Interviewer: The target is a STAS domain-containing protein from Mycobacteriaceae: MYGNPSFDCAGAQIHAVCRQLATVVTVDGTIDDTNIERVSALARRFVLTEKPFVLDLSGVTSAAGQLISMLYDVDESCFHADVEWSVIASDAVARVLRASGVSFPVAESVPEALHQFADNIDQRRRLLPLLTKKTA

The starting binder is a nanobody: EVQLVESGGGLVQAGGSLRLSCAASGFTVSRYYMGWYRQAPGKQRVVVASIRPSGTTYYPDSVKGRFTISRDNAKNTVYLQMNSLKPEDTAVYYCAKYTFEGINYQLHWGQGTQVTVSS

In silico complex, binder last:
Amino acid sequence: MYGNPSFDCAGAQIHAVCRQLATVVTVDGTIDDTNIERVSALARRFVLTEKPFVLDLSGVTSAAGQLISMLYDVDESCFHADVEWSVIASDAVARVLRASGVSFPVAESVPEALHQFADNIDQRRRLLPLLTKKTA
Amino acid sequence: EVQLVESGGGLVQAGGSLRLSCAASGFTVSRYYMGWYRQAPGKQRVVVASIRPSGTTYYPDSVKGRFTISRDNAKNTVYLQMNSLKPEDTAVYYCAKYTFEGINYQLHWGQGTQVTVSS
């Protein structure tokens, strides 16, 4: 039985899709203190070497401030895998990001993120040379 | 408003040590990717250390084992400890904070502090 993996984490549904240009992990529903550690761990399992990572949170309808720690955990996993990543925010996620005052690589949509990763390959540049083990 | 103020530079003999400080205001250093860069005359500004919010550090091979980045969250300050200094370490050293505009990063720089290593 083969398909894109799907997981249920106490109010959140997690999907993973391996695309040609990137791995896309989508989280729908609620991210709060009760499920964030599990949501983070499951999402990070799909960070692969040599393939950019997209965390699509556009379907997250409710998010706790603890989301920020999850985004740092994803950033850490991508650093160790030596890959670039981006996040797509819902309105709820965007409010958490604004309130926190911290900065992450936010794209407007999955197609935009994939376009930017493809453009960087074509132009032989890296978006985040100091967030990987390689420097530009 | 973001401000980064470097200090601790100066003249030191080869083999010596120096500790740079970066006092930050307008943000919390522990929540951002922070780094130290240097620029020798006529050369590009290059990274010499970085620290992630998790505490994970990075050093290029040219300084690995000699330089250590750290932070004091109570003082909102980032440090660069430089040991076994060589004349080729002579440069202006800059503290940097990373932010993103979309998926592209931007760097916020301090004013820099001069380090001169004599032979």
């Amino acid at each position: 039985m083969y398909g894109n993996p799907s997981f249920d984490c106490a109010g959140a549904q997690i999907h993973a899709v391996c695309r040609q240009l990137a791995t896309v992990v989508t989280v729908d529903g609620t991210i709060d203190d009760t499920n964030i550690e599990r949501v983070s761990a499951l999402a990070r399992r799909f960070v692969l070497t040599e393939k950019p990572f997209v965390l699509d949170l556009s379907g997250v309808t409710s998010a706790a401030g603890q989301l920020i720690s999850m985004l740092y955990d994803v950033d850490e996993s991508c650093f160790h895998a030596d890959v670039e990543w981006s996040v797509i925010a819902s309105d709820a996620v965007a409010r958490v990001l604004r309130a926190s005052g911290v900065s992450f690589p936010v794209a407007e949509s999955v197609p935009e993120a994939l376009h930017q990763f493809a453009d960087n390959i074509d132009q032989r540049r890296r978006l985040l040379p100091l967030l990987t083990k390689k420097t530009a | 408003e973001v401000q980064l103020v470097e200090s601790g530079g100066g003249l030191v003999q080869a083999g010596g040590s120096l500790r740079l400080s970066c006092a930050a205001s307008g943000f919390t250093v522990s929540r951002y990717y922070m780094g130290w860069y240097r620029q020798a005359p006529g050369k590009q500004r290059v990274v010499v250390a970085s620290i992630r919010p998790s505490g994970t550090t990075y050093y290029p091979d040219s300084v690995k084992g000699r330089f250590t980045i750290s932070r004091d969250n109570a003082k909102n300050t980032v440090y660069l400890q430089m040991n076994s200094l060589k004349p080729e370490d002579t440069a202006v050293y800059y503290c940097a904070k990373y932010t993103f505009e979309g998926i592209n990063y931007q760097l916020h720089w301090g004013q820099g502090t001069q380090v001169t290593v004599s032979s």

How does it sit on the target?

Designer: With both chains numbered sequentially, CDR2's Arg52 forms a salt bridge with target Asp75 and rests against Phe79, both helical residues. In CDR3, Phe100 and Gly102 hydrogen-bond to a target loop at Ser103 and Val106, while Ile103 and Tyr105 add packing. Framework residues and Tyr98 meet target Leu130, and CDR1's Tyr32 and Tyr33 touch target Ser103 and Leu131, respectively. These structures, and every gain, loss or neutral effect, are computational estimates, not measurements.

Interviewer: Would swapping the start for the Arg52Thr candidate improve our binder?

Designer: No, it's a predicted setback. Threonine is short and uncharged, so it cannot reproduce the salt bridge to target Asp75, and no reliable pose emerges. The start remains the working design.

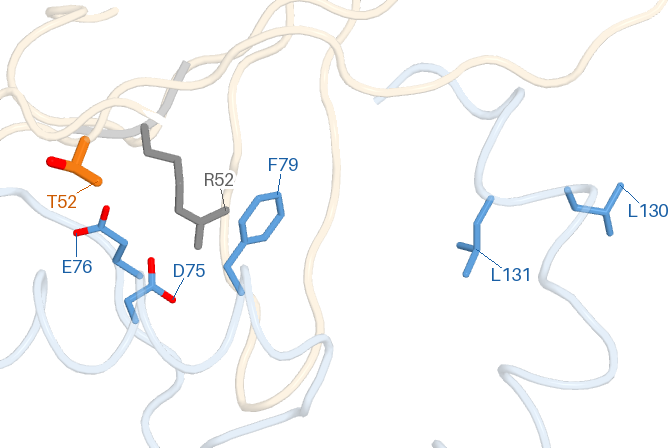
Arg52Thr near target Asp75, Glu76 and Phe79, with the old side chain gray, the new one orange and target residues blue. The close-ups each come from a single predicted structure, whose polar contacts are dashed; the text goes by what most predictions agree on, which may be fewer bonds.

Interviewer: Does Tyr32Thr strengthen or weaken the complex?

Designer: Neither, in the prediction. The smaller residue loses target Ser103, but binder Arg31 gains a hydrogen bond to the target's Ser100 backbone, and binder Thr56 meets target Glu76. These may offset the loss. Tyr32 stays.

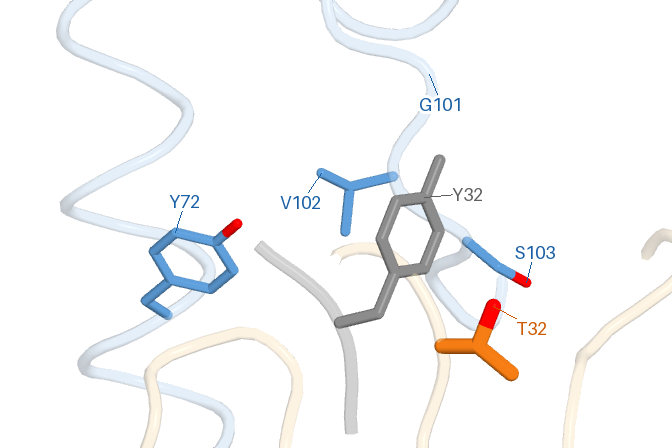
Tyr32Thr beside target Gly101, Val102 and Ser103.

Interviewer: Where does Thr56His belong: stronger binder, weaker binder or no change?

Designer: Weaker binder, as modelled. This CDR2 threonine only grazes target Glu76, yet with histidine the nanobody cannot be placed confidently. The ring may be too bulky beside the helix.

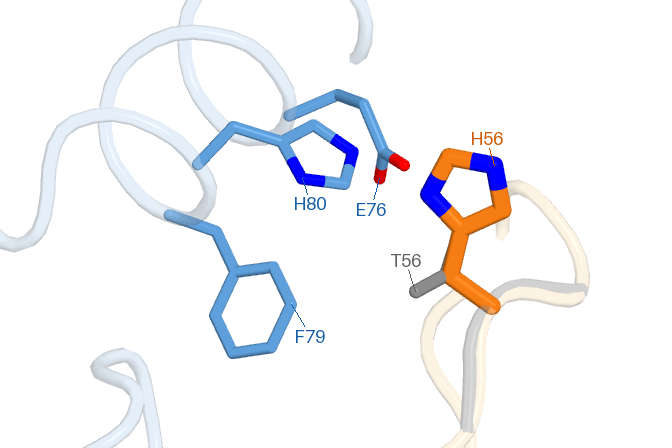
Thr56His, laid onto the earlier pose, near target Glu76, Phe79 and His80.

Interviewer: Is Tyr33Val beneficial, detrimental or neutral?

Designer: Predicted to be beneficial, and it enters the working design. Tyrosine leans on target Leu131, whereas valine has no steady partner, so the contacts don't explain the gain. Perhaps a smaller residue lets neighbouring loops settle.

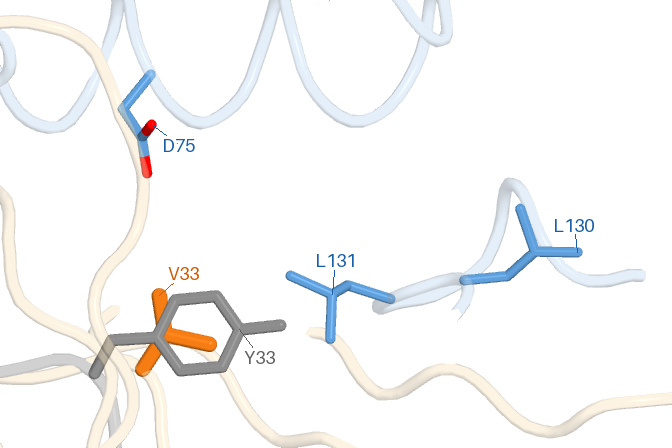
Tyr33Val near target Asp75, Leu130 and Leu131.

Interviewer: Would moving to Arg52Gln improve on that?

Designer: No, a large setback is predicted. Arginine now pairs with both Asp75 and Glu76 on the target, and glutamine yields no dependable pose. It can hydrogen-bond but lacks the positive charge that this acidic patch appears to prefer.

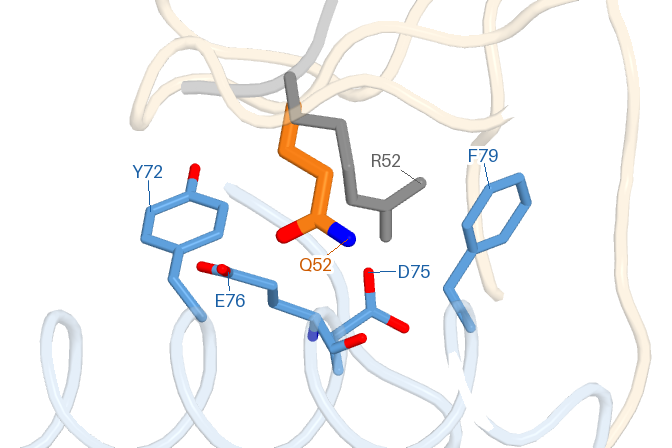
Arg52Gln beside target Asp75, Glu76 and Phe79.

Interviewer: Do Gly102Ala and Ile103Val together strengthen or weaken the complex?

Designer: They weaken the modelled complex greatly, leaving its pose uncertain. Gly102 bonds backbone to backbone with target Val106, and Ile103 lies against target residues including Pro105, Ala107 and Phe117. Alanine could restrict the backbone and valine could reduce the packing, but their effects can't be separated.

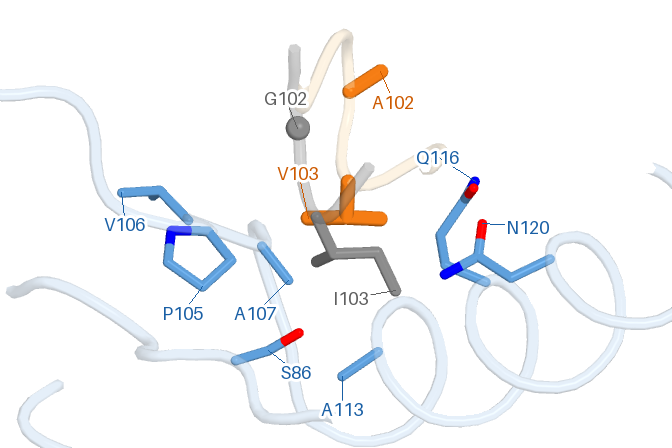
Gly102Ala and Ile103Val near target Pro105, Val106, Ala107 and Gln116.

Interviewer: How would you sort Val33His with Gly102Ile: stronger, weaker or unchanged?

Designer: Much weaker, by prediction, with no convincing pose. Val33 has no steady contact to lose, while branched isoleucine might distort the backbone that bonds to target Val106. Either mutation could be responsible.

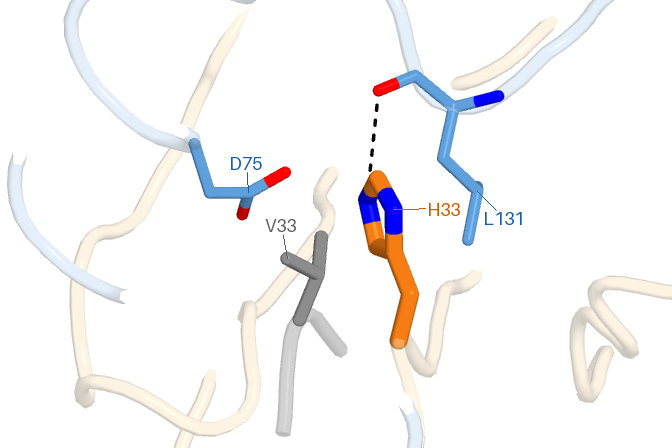
Val33His near target Asp75 and Leu131.

Interviewer: Which label fits Tyr32Leu: beneficial, detrimental or neutral?

Designer: Beneficial, as computed, so Leu32 joins Val33. Tyrosine's hydrogen bond to the target's Gly101 backbone gives way to leucine packing against target Ser103. Elsewhere, binder Tyr105 gains target Arg124 and Leu131, while binder Arg31 and Tyr58 lose some packing. The benefit may come from this wider adjustment.

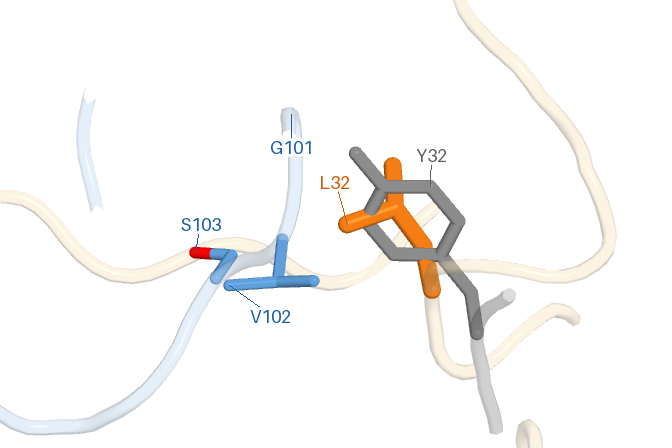
Tyr32Leu beside target Gly101, Val102 and Ser103.

Interviewer: Would adopting Ser50Thr with Ile103Val improve the working design?

Designer: No, it's a major predicted setback. CDR2's Ser50 brushes target Leu130, and threonine finds no lasting contact. Val103 keeps target Ala107 and Gln116 but loses Glu112 and isoleucine's backbone bond to Val106. The nanobody shifts, shedding contacts with target Leu130 and Leu131. Neither mutation can be blamed alone.

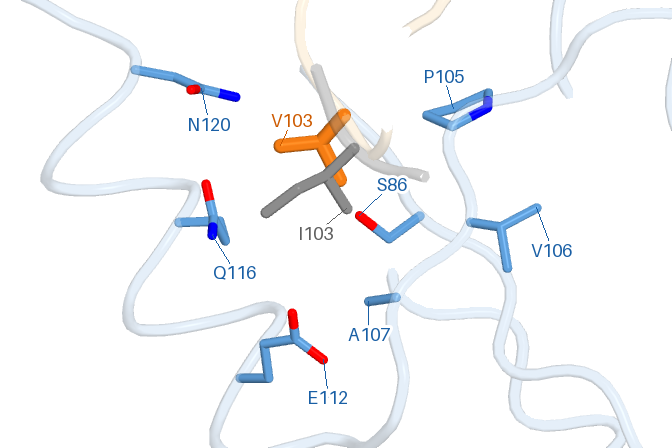
Ile103Val near target Val106, Ala107, Glu112 and Gln116.

Interviewer: Does Phe100Trp strengthen or weaken the complex?

Designer: It's expected to weaken it sharply. Tryptophan keeps the backbone hydrogen bond to target Ser103 and the packing against Phe104, Pro105 and Leu131, and also reaches Arg124. Those contacts don't account for the decline, though the larger ring may crowd its neighbours.

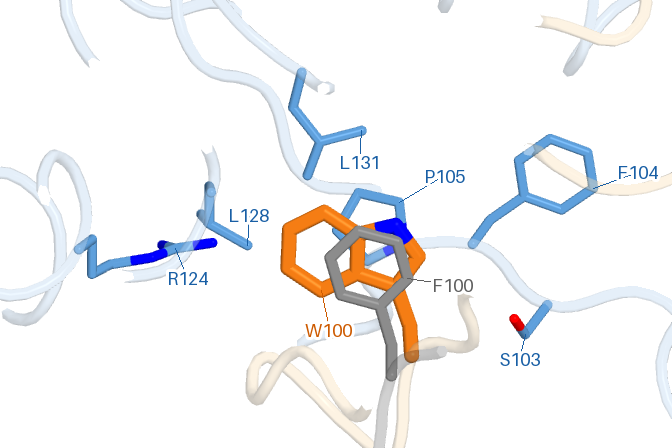
Phe100Trp among target Phe104, Pro105, Arg124 and Leu131.

Interviewer: And Phe100Ile: stronger binder, weaker binder or no change?

Designer: A far weaker binder in the prediction, without a trustworthy pose. Isoleucine is hydrophobic too, but target Phe104 and Pro105 probably suit a flat aromatic face better than a branched chain. Phe100 stays.

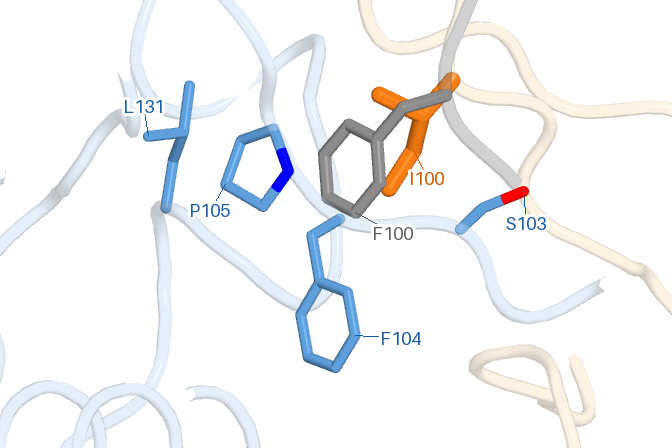
Phe100Ile beside target Phe104, Pro105 and Leu131.

Interviewer: What label goes on Phe100Trp combined with Tyr105Leu?

Designer: Beneficial, the prediction says, and both are carried forward. Trp100 holds target Ser103, Phe104 and Pro105, though not Leu131. Leu105 gives up tyrosine's hydrogen bond to target Arg124 and all its steady packing. Since tryptophan alone fares badly, leucine seems to make room for it near target Arg124. Whether leucine would help without tryptophan is unknown.

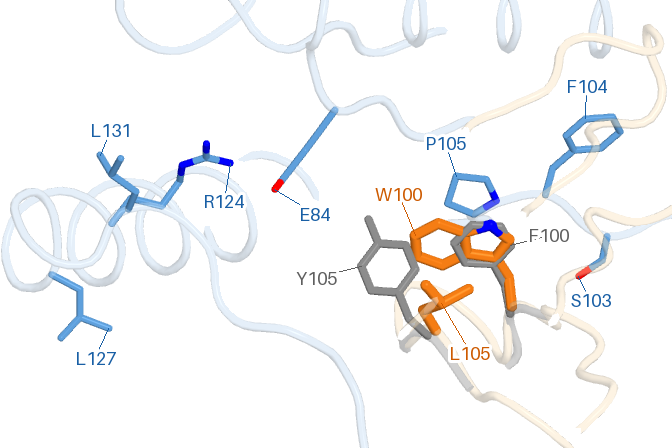
Phe100Trp and Tyr105Leu near target Phe104, Pro105, Arg124 and Leu127.

Interviewer: Would switching to Arg52Phe be an improvement?

Designer: No, a large computed setback. The ring rests against target Glu76 and Phe79 but cannot replace arginine's salt bridges or its hydrogen bond to the Asp75 backbone. The pose moves, and binder Gly102 loses its bond to target Val106. Packing alone appears insufficient here.

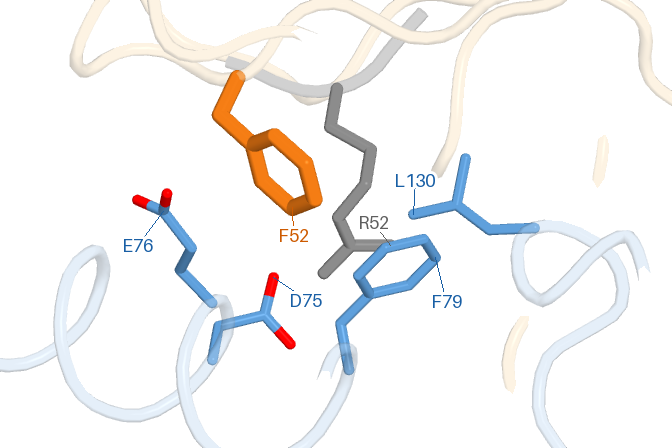
Arg52Phe beside target Asp75, Glu76 and Phe79.

Interviewer: Does Gly102Tyr make the complex stronger or weaker?

Designer: Weaker, as modelled. The backbone bond to target Val106 survives, but the nanobody repositions, with Thr56 leaving target Phe79 and Tyr58 reaching target Pro129. Glycine's flexibility may allow that bond without disturbing the rest of the interface.

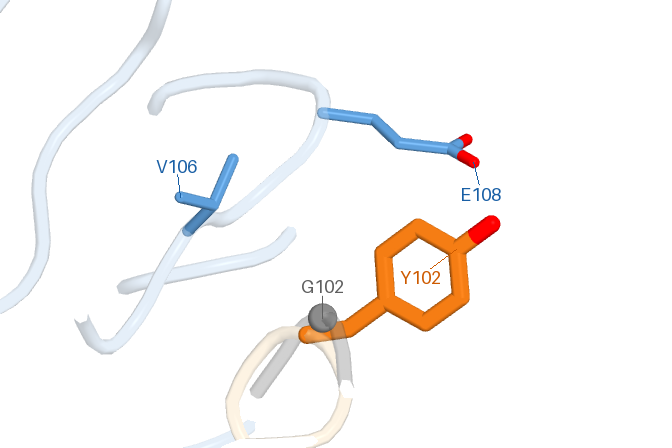
Gly102Tyr near target Val106 and Glu108.

Interviewer: Which bin takes Leu32Trp with Thr56Ala: stronger, weaker or unchanged?

Designer: Predicted to be much weaker. Trp32 touches target Val102 as well as Ser103, but Ala56 loses threonine's hydrogen bond to target Glu76 and its contact with Phe79. As the pose changes, Arg52 also loses its bridge to target Glu76. The missing hydroxyl is a plausible cause, although tryptophan's bulk could contribute.

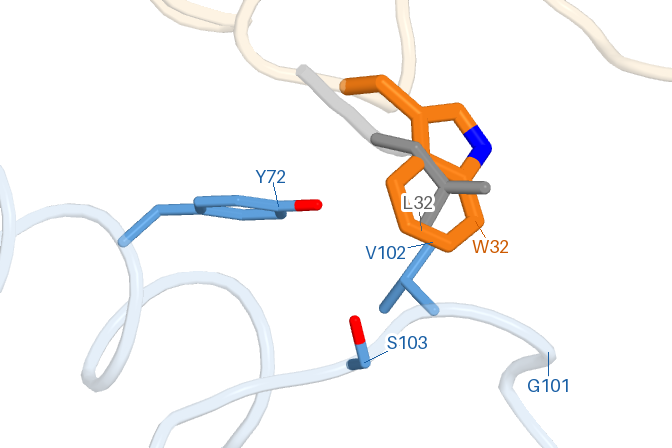
Leu32Trp beside target Tyr72, Val102 and Ser103.

Interviewer: Is Trp100Thr with Gly102Trp beneficial, detrimental or neutral?

Designer: Strongly detrimental in the prediction, with no clear pose. One mutation removes the ring lying on target Phe104 and Pro105, and the other adds bulk where the backbone meets target Val106. Either could unseat CDR3.

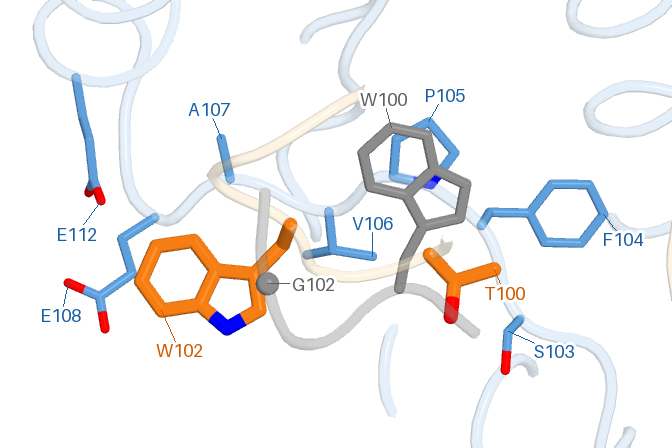
Trp100Thr and Gly102Trp near target Phe104, Pro105 and Val106.

Interviewer: Would the candidate with Leu32Phe and Leu107Thr improve our binder?

Designer: Yes, a predicted improvement, and it becomes the working design. Position 32 trades target Ser103 for Val102, a more hydrophobic partner for a ring. CDR3's position 107 has no steady contact before or after. The pose adjusts, bringing Tyr98 onto target Leu130 and Trp100 onto target Leu131. That packing may explain the gain, but the credit belongs to the pair.

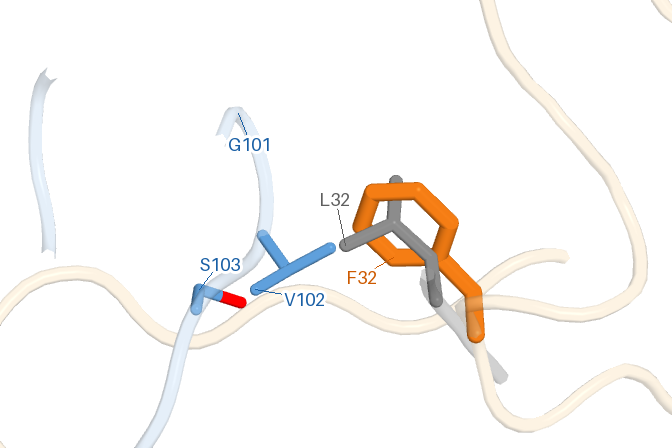
Leu32Phe beside target Gly101, Val102 and Ser103.

Interviewer: Do Arg52Phe and Tyr98Arg strengthen or weaken the complex?

Designer: They're predicted to weaken it. Phe52 touches target Glu76 and Phe79 without the salt bridges, while CDR3's Arg98 pairs with target Asp75 in place of tyrosine's packing against Leu130. The nanobody shifts, and Ile103 loses its backbone bond to target Val106. Relocating the charge apparently doesn't recover the fit, and neither mutation is kept.

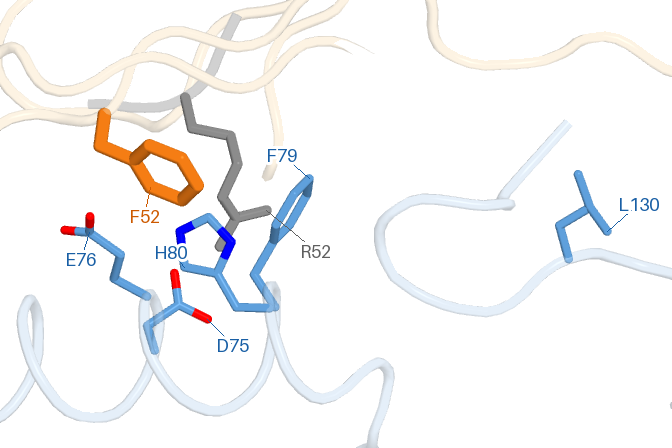
Arg52Phe near target Asp75, Glu76, Phe79 and Leu130.

Interviewer: Which design comes out best overall?

Designer: The one carrying Tyr32Phe, Tyr33Val, Phe100Trp, Tyr105Leu and Leu107Thr. It is predicted to bind far better than the start, with a confidently modelled interface. Its sequence is: EVQLVESGGGLVQAGGSLRLSCAASGFTVSRFVMGWYRQAPGKQRVVVASIRPSGTTYYPDSVKGRFTISRDNAKNTVYLQMNSLKPEDTAVYYCAKYTWEGINLQTHWGQGTQVTVSS

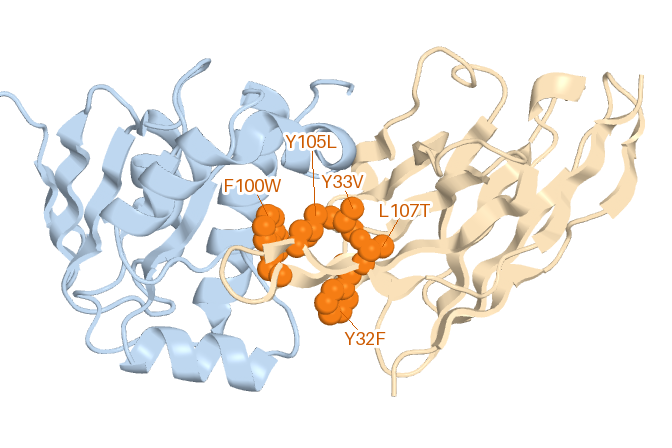
The final complex, with the target pale blue, the binder pale orange and side chains that differ from the start as orange spheres.

Interviewer: What does this target want from a binder?

Designer: The predictions favor two anchors. One is CDR2 against the acidic helix, with arginine at 52 bridging target Asp75 and Glu76, and the small hydroxyl residues Ser54 and Thr56 bonding to Glu76. The other is CDR3 along the target loop. It calls for an aromatic residue at 100 against target Phe104 and Pro105, then glycine at 102 and probably isoleucine at 103, whose backbones both bond to target Val106.

Around those anchors, they favor Tyr98 against target Leu130, a compact valine at binder position 33, and leucine or phenylalanine at 32, the latter seen only alongside Thr107. They argue against replacing Arg52, adding a side chain at 102, putting histidine at 56 or removing the ring at 100. Extra contacts are no guarantee of a better prediction: tryptophan at 100 is favored when the binder's Tyr105 also shrinks to leucine, and disfavored when that tyrosine stays.